# Nanobody substitutions against S-adenosylmethionine decarboxylase proenzyme

The target was S-adenosylmethionine decarboxylase proenzyme from Betaproteobacteria.

Target sequence: MQLAGQHCLLDVSGIDIEWAKDAVRIEALLREVAHAAGATIINSHFHTFGAGGGVTGVLLLAESHISIHTWPEHAYAALDIFMCGSHQIELALCLLKSKMQSDFININMINRGLPTNLN

Starting nanobody, numbered sequentially rather than by an antibody scheme: QWQLVESGGGLVQAGGSLRLSCTASGFTFSELDAGWYRQTAGNEREWVALITAENGTGYADSVKGRFTISRDNAKNTVYLQMNSLKPEDTAVYYCTALVPIGKNLEVEYWGQGTPVTVSS

Predicted complex (target, then binder):
Amino acid sequence: MQLAGQHCLLDVSGIDIEWAKDAVRIEALLREVAHAAGATIINSHFHTFGAGGGVTGVLLLAESHISIHTWPEHAYAALDIFMCGSHQIELALCLLKSKMQSDFININMINRGLPTNLN
Amino acid sequence: QWQLVESGGGLVQAGGSLRLSCTASGFTFSELDAGWYRQTAGNEREWVALITAENGTGYADSVKGRFTISRDNAKNTVYLQMNSLKPEDTAVYYCTALVPIGKNLEVEYWGQGTPVTVSS
């Protein structure tokens, strides 16, 4: 398989509920993570579900992306990070896990790329 | 009991240096993600530095070139060398580590903090 990148799925539990409702603070955190990992930010879009609902959003990076969806009612967020280059995702994951300041984090790493056995 | 203990804080003149230490007890620091944060009164904790399990390092822009994070596995300790200190570096410094507690599951531990005061 020709490795195009790594995709990390994160389930983050016990997050701050007020943060989970705040698209501005969520975007700021993800931008800091991307910057520390050496990624170039292209664009972003974050949507707040009204009446105390959560946030859904995406941060578009030159070679990558980060997405998030929060459930304040469960103190929970689902994130995914796709990045090319092993050093970038390593740094991004480390900082993201630490900055979320959660009770615990479940992580699944998936390699992405073309299968090598195609004729 | 699993804990992190910071030391090395204190009072220092601007332009001076300090080395903070963070020693783990109850678990092994080697091959864990670890980091340093700092906090002034009434403000949120600010990320300072990280060291990954693979020994990759990252720094906040405000400290790049002045601070260095490192690890000594024989002493079960992570260090923060702080050079060219400025009054705005005055804060309580906290050590963190991400510790596996199951398959694909991690928890972050925090130290109690060590105060640093940089006088002008």
């Amino acid at each position: 398989m020709q490795l195009a990148g790594q995709h990390c799925l994160l389930d983050v539990s016990g997050i701050d509920i007020e943060w989970a409702k705040d698209a501005v603070r969520i975007e700021a955190l993800l931008r800091e993570v991307a910057h520390a990992a050496g990624a170039t930010i292209i664009n972003s879009h974050f949507h707040t579900f009204g009446a105390g609902g959560g946030v859904t959003g995406v941060l578009l990076l030159a070679e990558s992306h980060i997405s998030i969806h929060t459930w304040p009612e469960h103190a929970y967020a689902a994130l995914d990070i796709f990045m090319c280059g092993s050093h970038q995702i390593e740094l991004a994951l480390c900082l993201l896990k630490s900055k979320m300041q959660s009770d615990f984090i479940n992580i699944n790493m998936i390699n992405r790329g073309l299968p090598t056995n195609l004729n | 009991q699993w804990q992190l203990v910071e030391s090395g804080g204190g009072l220092v003149q601007a332009g001076g240096s300090l080395r903070l230490s963070c020693t783990a007890s109850g678990f092994t620091f080697s091959e864990l993600d670890a980091g340093w944060y700092r906090q002034t009164a009434g403000n949120e904790r600010e990320w300072v530095a990280l060291i990954t399990a693979e020994n990759g390092t990252g720094y906040a822009d405000s400290v790049k070139g002045r601070f260095t994070i490192s690890r000594d596995n024989a002493k079960n300790t992570v260090y923060l060398q702080m050079n060219s200190l400025k009054p705005e570096d005055t804060a309580v410094y906290y050590c963190t580590a991400l510790v596996p507690i199951g398959k694909n599951l991690e928890v972050e531990y925090w130290g109690q903090g060590t105060p640093v005061t940089v006088s002008s």

Every structure and every effect on binding described here came from computation, not from an experiment.

## Step 1: E108N

In silico, the E108N variant's affinity declined relative to the starting design. Glu108, in the binder's CDR3, had both packed against and hydrogen-bonded to target Ser98, a helix residue. Asparagine made only a hydrogen bond to that serine's backbone. The shorter, neutral side chain probably could not supply the same fit, and Glu108 stayed.

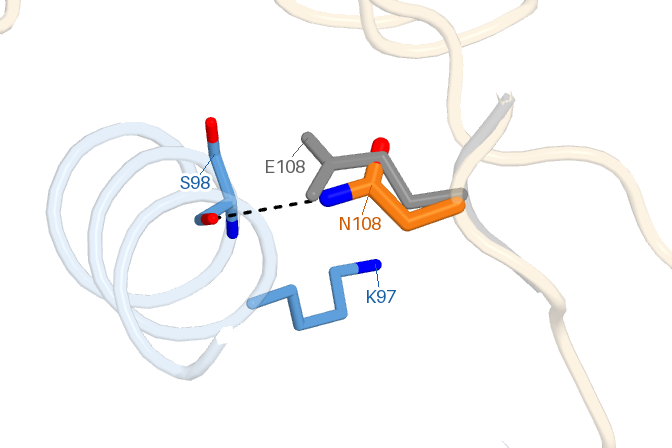
E108N is shown with the old side chain in gray, the new one in orange, and target Lys97 and Ser98 in blue. Only one of the repeated predictions is pictured each time, with dashes for its possible hydrogen bonds; only those that persist from model to model count as bonds in the text.

## Step 2: K103N

The computed verdict on K103N was essentially unchanged binding. Binder Lys103, in CDR3, had only grazed target Asn106. The new asparagine formed a backbone hydrogen bond with that residue, but binder Asn104 lost its packing against target Ile107. The gain and loss may have cancelled, and the substitution was not kept.

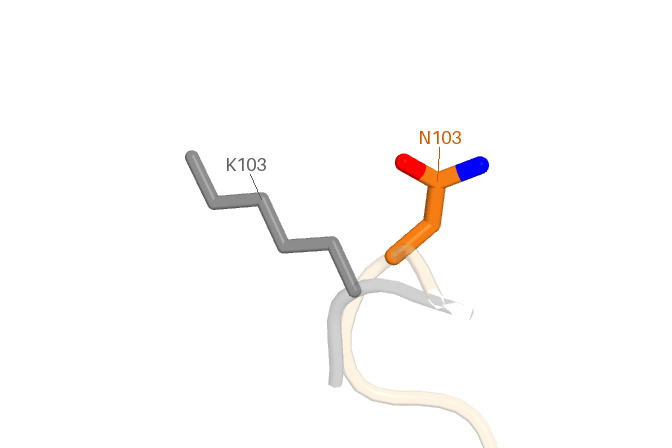
K103N is shown with no target residue near enough to be drawn.

## Step 3: N104V

Comparing N104V with the starting design gave a large advantage in predicted binding to the starting design. In CDR3, Asn104 had paired backbone to backbone with target Ile107, packed against it, and hydrogen-bonded to target Asn108. The valine variant could not be placed reliably on the target and was dropped. Valine's branched side chain cannot form hydrogen bonds, which may have made it a poor partner for this strand.

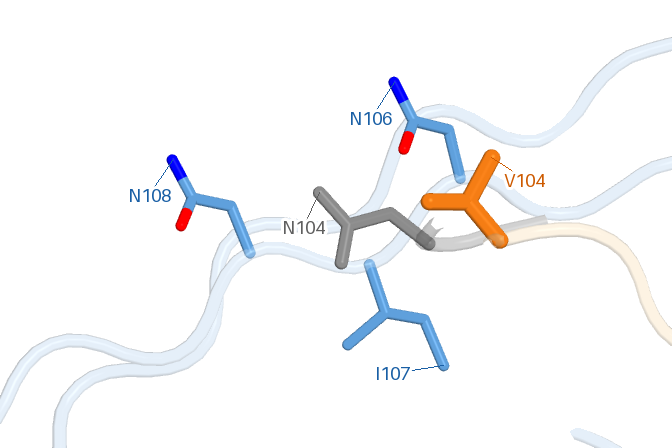
N104V is shown beside target Asn106, Ile107 and Asn108.

## Step 4: L98Y

The L98Y variant's modelled affinity fell far below that of the starting design. Binder Leu98, in CDR3, had rested against target Lys97, the lysine that also formed salt bridges with binder Asp33 and Glu106. No trustworthy complex emerged with tyrosine, so it is only an inference that the larger ring crowded this cluster. Leucine was retained.

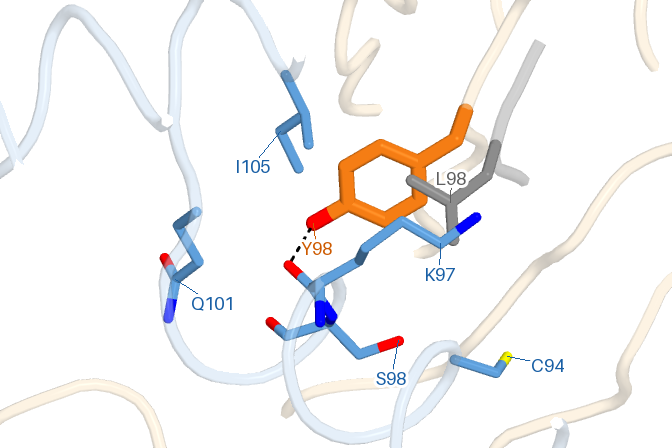
L98Y is shown among target Cys94, Lys97, Ser98, Gln101 and Ile105.

## Step 5: G56L

For G56L, the prediction was improved binding. Without a side chain, Gly56 in the binder's CDR2 had made only marginal contact with target Leu91. Leucine packed against target His87, Glu90 and Leu91, and probably helped by covering helix surface that glycine had left open. This variant became the best design so far.

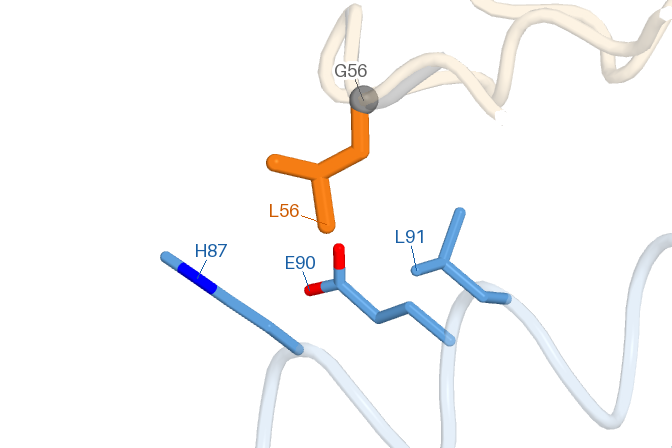
G56L is shown with target His87, Glu90 and Leu91.

## Step 6: E106F

Set against the best design so far, E106F was at a large disadvantage in predicted binding. Glu106, in CDR3, had packed along target Lys97 and formed a salt bridge with it. Phenylalanine preserved the backbone hydrogen bond to target Ile105 and packed against target Ile107, but lost both lysine contacts. Hydrophobic contact apparently could not replace the charge pair, and glutamate stayed.

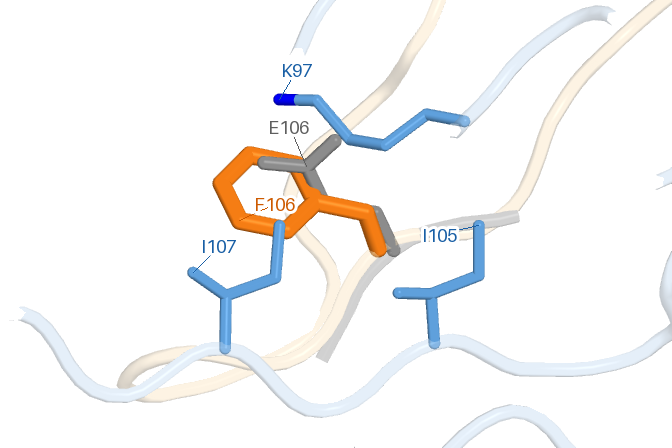
E106F is shown near target Lys97, Ile105 and Ile107.

## Step 7: E108F

In silico, affinity with E108F dropped steeply relative to the best design so far. The binder's glutamate had hydrogen-bonded to target Ser98, whereas the phenylalanine variant yielded no dependable binding arrangement. A bulky ring with no polar group probably suited this site poorly, and it was rejected.

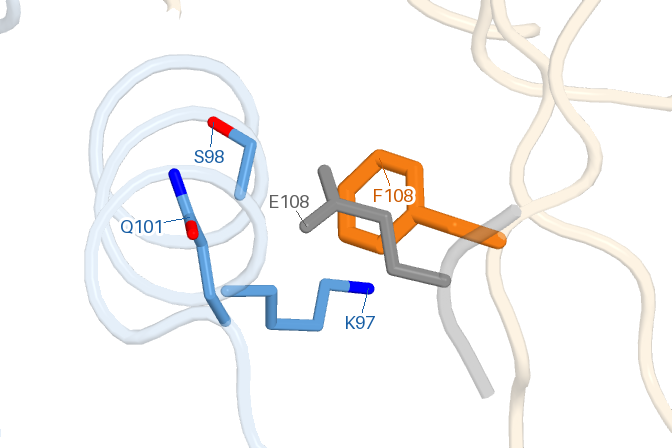
E108F is shown with target Lys97, Ser98 and Gln101.

## Step 8: D33I

The modelled verdict on D33I was greatly reduced binding. Asp33, in the binder's CDR1, had lain against target Cys94 and formed a salt bridge with target Lys97. The variant's position on the target was uncertain, but isoleucine has no charge with which to keep that bridge. As in step 6, removing an acidic partner of the lysine seemed costly, so Asp33 remained.

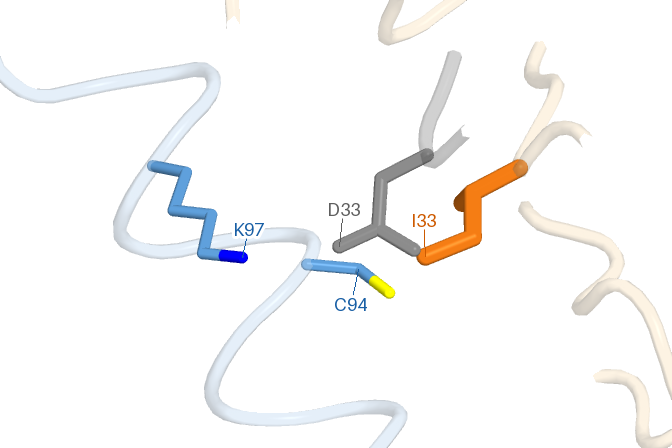
D33I is shown beside target Cys94 and Lys97.

## Step 9: T52F

Between T52F and the best design so far, predicted binding strongly favored the latter. Binder Thr52, in CDR2, had fitted against target Glu90, Leu91 and Cys94. No convincing bound structure was obtained with phenylalanine, which was plausibly too large for a position so close to the helix. Threonine was kept.

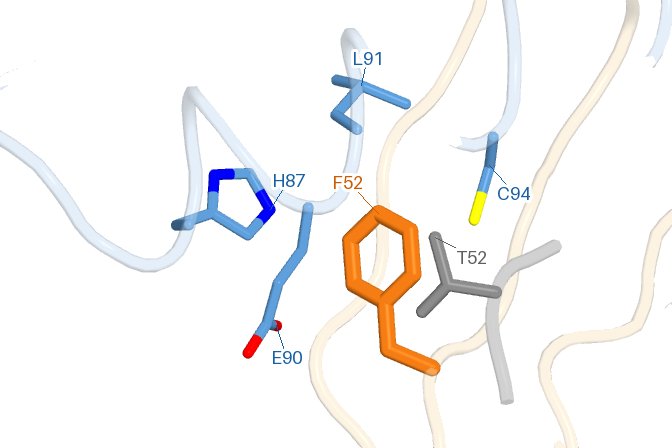
T52F is shown among target His87, Glu90, Leu91 and Cys94.

## Step 10: E108H

The E108H variant's computed affinity declined sharply from that of the best design so far. Its placement was too uncertain to show whether any contact with target Ser98 survived, and it was discarded. Histidine and asparagine can both form hydrogen bonds, so polarity alone seemed insufficient at binder position 108. Glutamate's reach, flexibility or negative charge may have been what the replacements lacked.

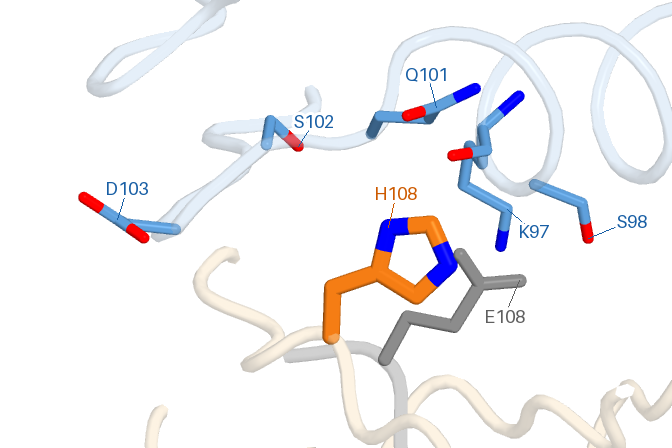
E108H is shown with target Lys97, Ser98, Gln101, Ser102 and Asp103.

## Step 11: V107R

The verdict on V107R was an improvement in predicted binding. Binder Val107, in CDR3, had packed against target Phe104, while arginine only brushed target Asp103. These contacts did not explain the gain. Longer-range attraction between arginine and aspartate was a possibility, although no salt bridge appeared. V107R joined G56L in the best design so far.

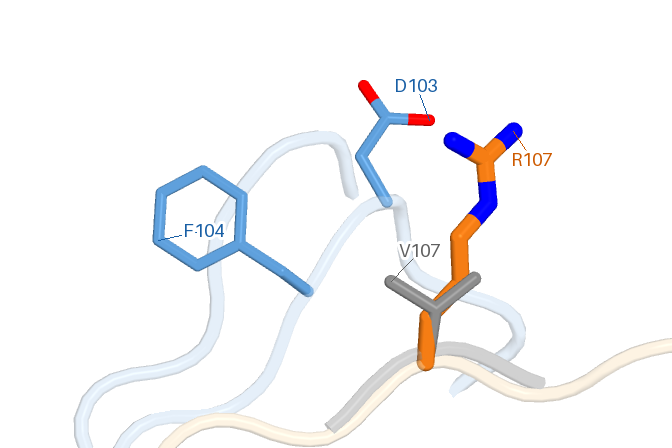
V107R is shown near target Asp103 and Phe104.

## Step 12: D33Q

Weighed against the best design so far, D33Q trailed by a wide margin in modelled binding. Glutamine removed the charge that binder Asp33 had offered target Lys97, and the variant did not settle into a credible complex. A polar and a hydrophobic replacement had now both fared badly, suggesting a need for aspartate's charge and perhaps its short length. Asp33 stayed.

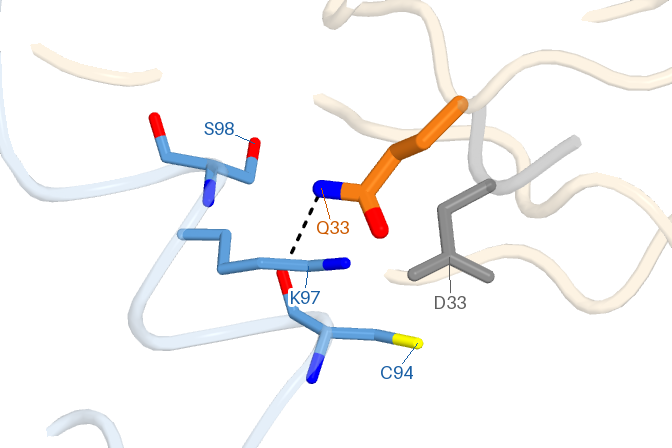
D33Q is shown with target Cys94, Lys97 and Ser98.

## Step 13: R107N

In silico, R107N left affinity far below that of the best design so far. Like arginine, asparagine made only glancing contact with target Asp103. Elsewhere, binder framework residue Trp47 gained packing against target Glu32, while binder Glu106 lost its backbone hydrogen bond with target Ile105. Disturbed strand pairing, the missing positive charge, or both could have been responsible. Arginine was retained.

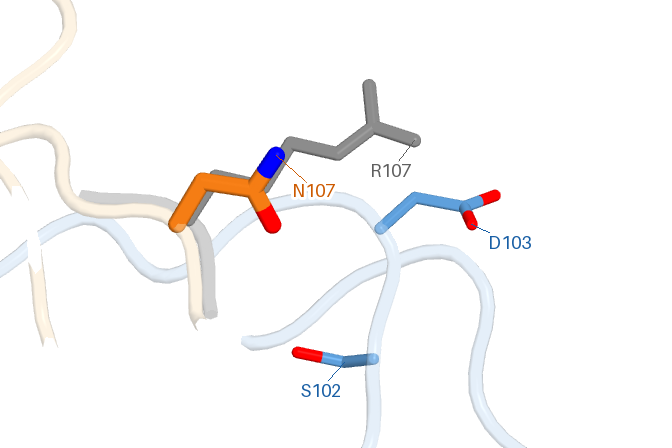
R107N is shown beside target Ser102 and Asp103.

## Step 14: L105S

For L105S, the computed verdict was much weaker binding. Leu105, in CDR3, had lain across target Phe104 and Asn106, whereas serine kept only the Phe104 contact. The small polar side chain probably covered too little of the strand, and it was not adopted.

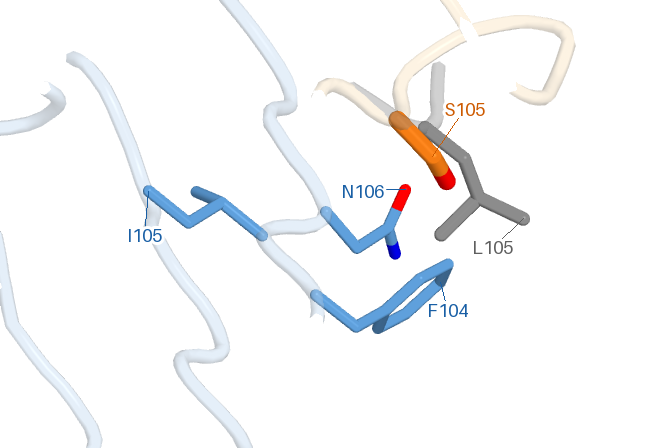
L105S is shown with target Phe104, Ile105 and Asn106.

## Step 15: L50W

Comparing L50W with the best design so far put the variant far behind in predicted binding. Binder Leu50, in CDR2, had packed against target Cys94 and Leu95. Tryptophan kept both contacts and also reached target Leu91 and Ser98, but binder Leu56 lost its packing against target Glu90. Despite touching more of the helix, the large ring may have kept its neighbors from seating properly. Leu50 remained.

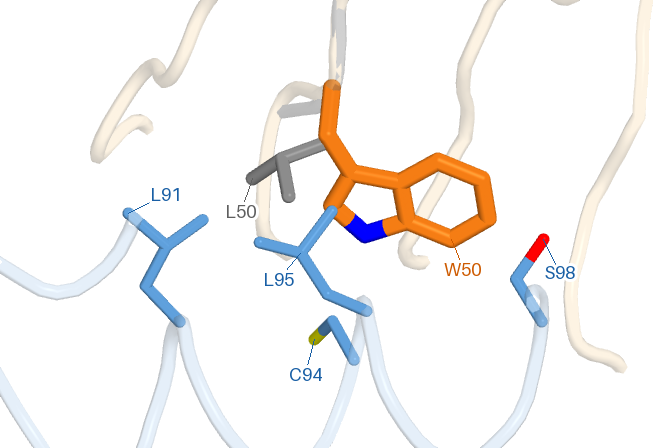
L50W is shown among target Leu91, Cys94, Leu95 and Ser98.

## Step 16: E54G

The E54G variant's modelled affinity improved over the best design so far. Glu54, in CDR2, had packed against target Glu90, bringing two negative charges together. Glycine instead made a backbone hydrogen bond to Glu90, and binder Thr52 regained a hydrogen bond to the same residue that it had made in the starting design. Relief of repulsion was a likely cause, perhaps aided by these bonds. E54G was carried forward with G56L and V107R.

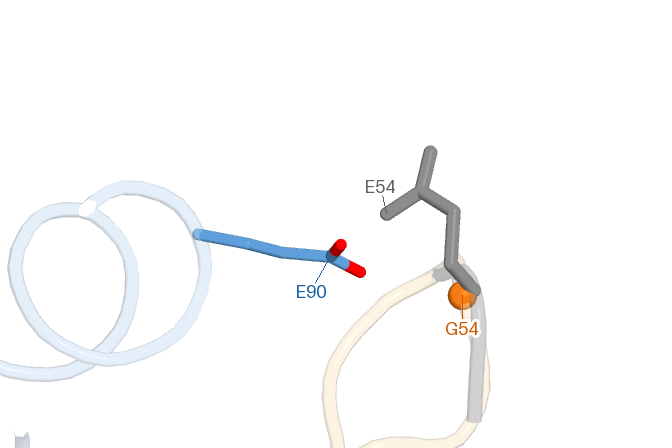
E54G is shown next to target Glu90.

## Step 17: N55H

The prediction for N55H was about the same binding as the best design so far. At this CDR2 position, both asparagine and histidine only skimmed target Glu90, suggesting that neither contributed much. Binder Thr52 lost its packing against target Leu91 without an evident cost. The substitution was not kept.

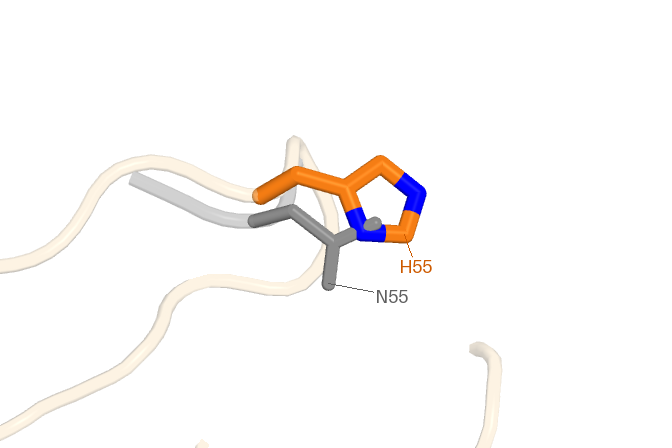
N55H is shown without target residues, none being close enough to draw.

## Step 18: T57A

T57A against the best design so far came out roughly as a tie in predicted binding. Threonine and alanine alike made scant contact with target Leu91, so this CDR2 side chain probably added little to the interface. Thr57 was left in place.

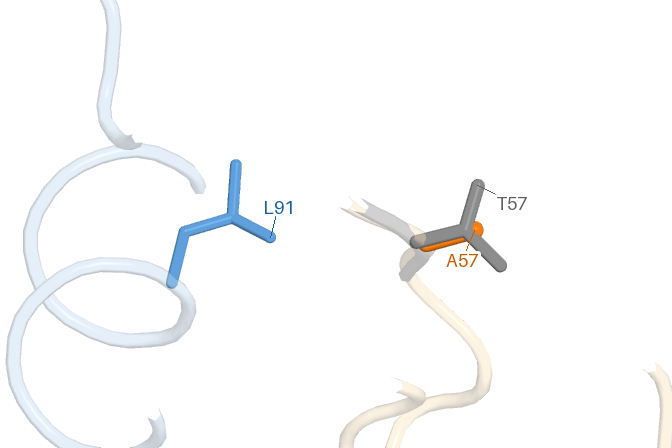
T57A is shown near target Leu91.

## The final design and what the target favors

The best design overall was E54G/G56L/V107R. It was predicted to bind far better than the starting design, and its interface was modelled with confidence.

Final sequence: QWQLVESGGGLVQAGGSLRLSCTASGFTFSELDAGWYRQTAGNEREWVALITAGNLTGYADSVKGRFTISRDNAKNTVYLQMNSLKPEDTAVYYCTALVPIGKNLEREYWGQGTPVTVSS

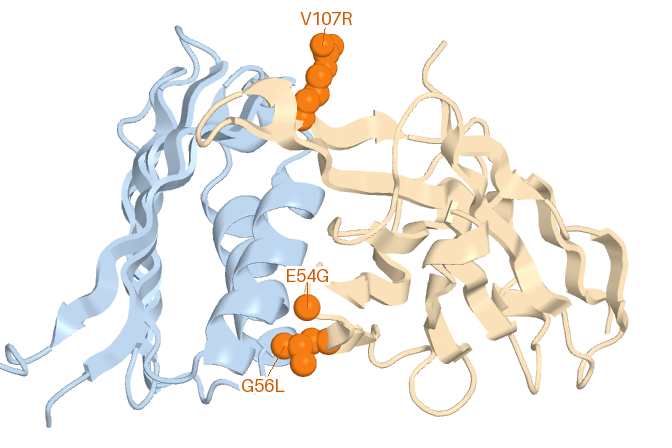
The whole final complex is shown with the target in pale blue, the binder in pale orange, and the side chains that differ from the start as orange spheres.

The predictions favored acidic binder residues around target Lys97 and Ser98. Asp33 and Glu106 formed salt bridges with the lysine, Glu108 engaged the serine, and every replacement tried at these positions lowered predicted binding. Charge preference appeared to be local: glycine outranked glutamate at binder position 54, beside target Glu90, and arginine outranked valine and asparagine at binder position 107, near target Asp103.

Along the helix from target His87 to Ser98, the models favored side chains of modest size: threonine at binder position 52 and leucine at 50, 56 and 98. Adding a side chain at position 56 helped, whereas aromatic rings at the other three were strongly disfavored. The binder's framework residues Tyr37, Glu44, Trp47 and Asp61 also contacted the target, but their importance was not tested.

At the target strand from Asp103 to Asn108, the favored design paired its backbone through binder Asn104 and Glu106, with a polar side chain at binder position 104 and a leucine at 105. Binder positions 55, 57 and 103 each tolerated the one substitution tried. Overall, the predictions favor preserving this strand pairing and the acidic partners of target Lys97, while avoiding large rings against the helix and negative charge next to target Glu90.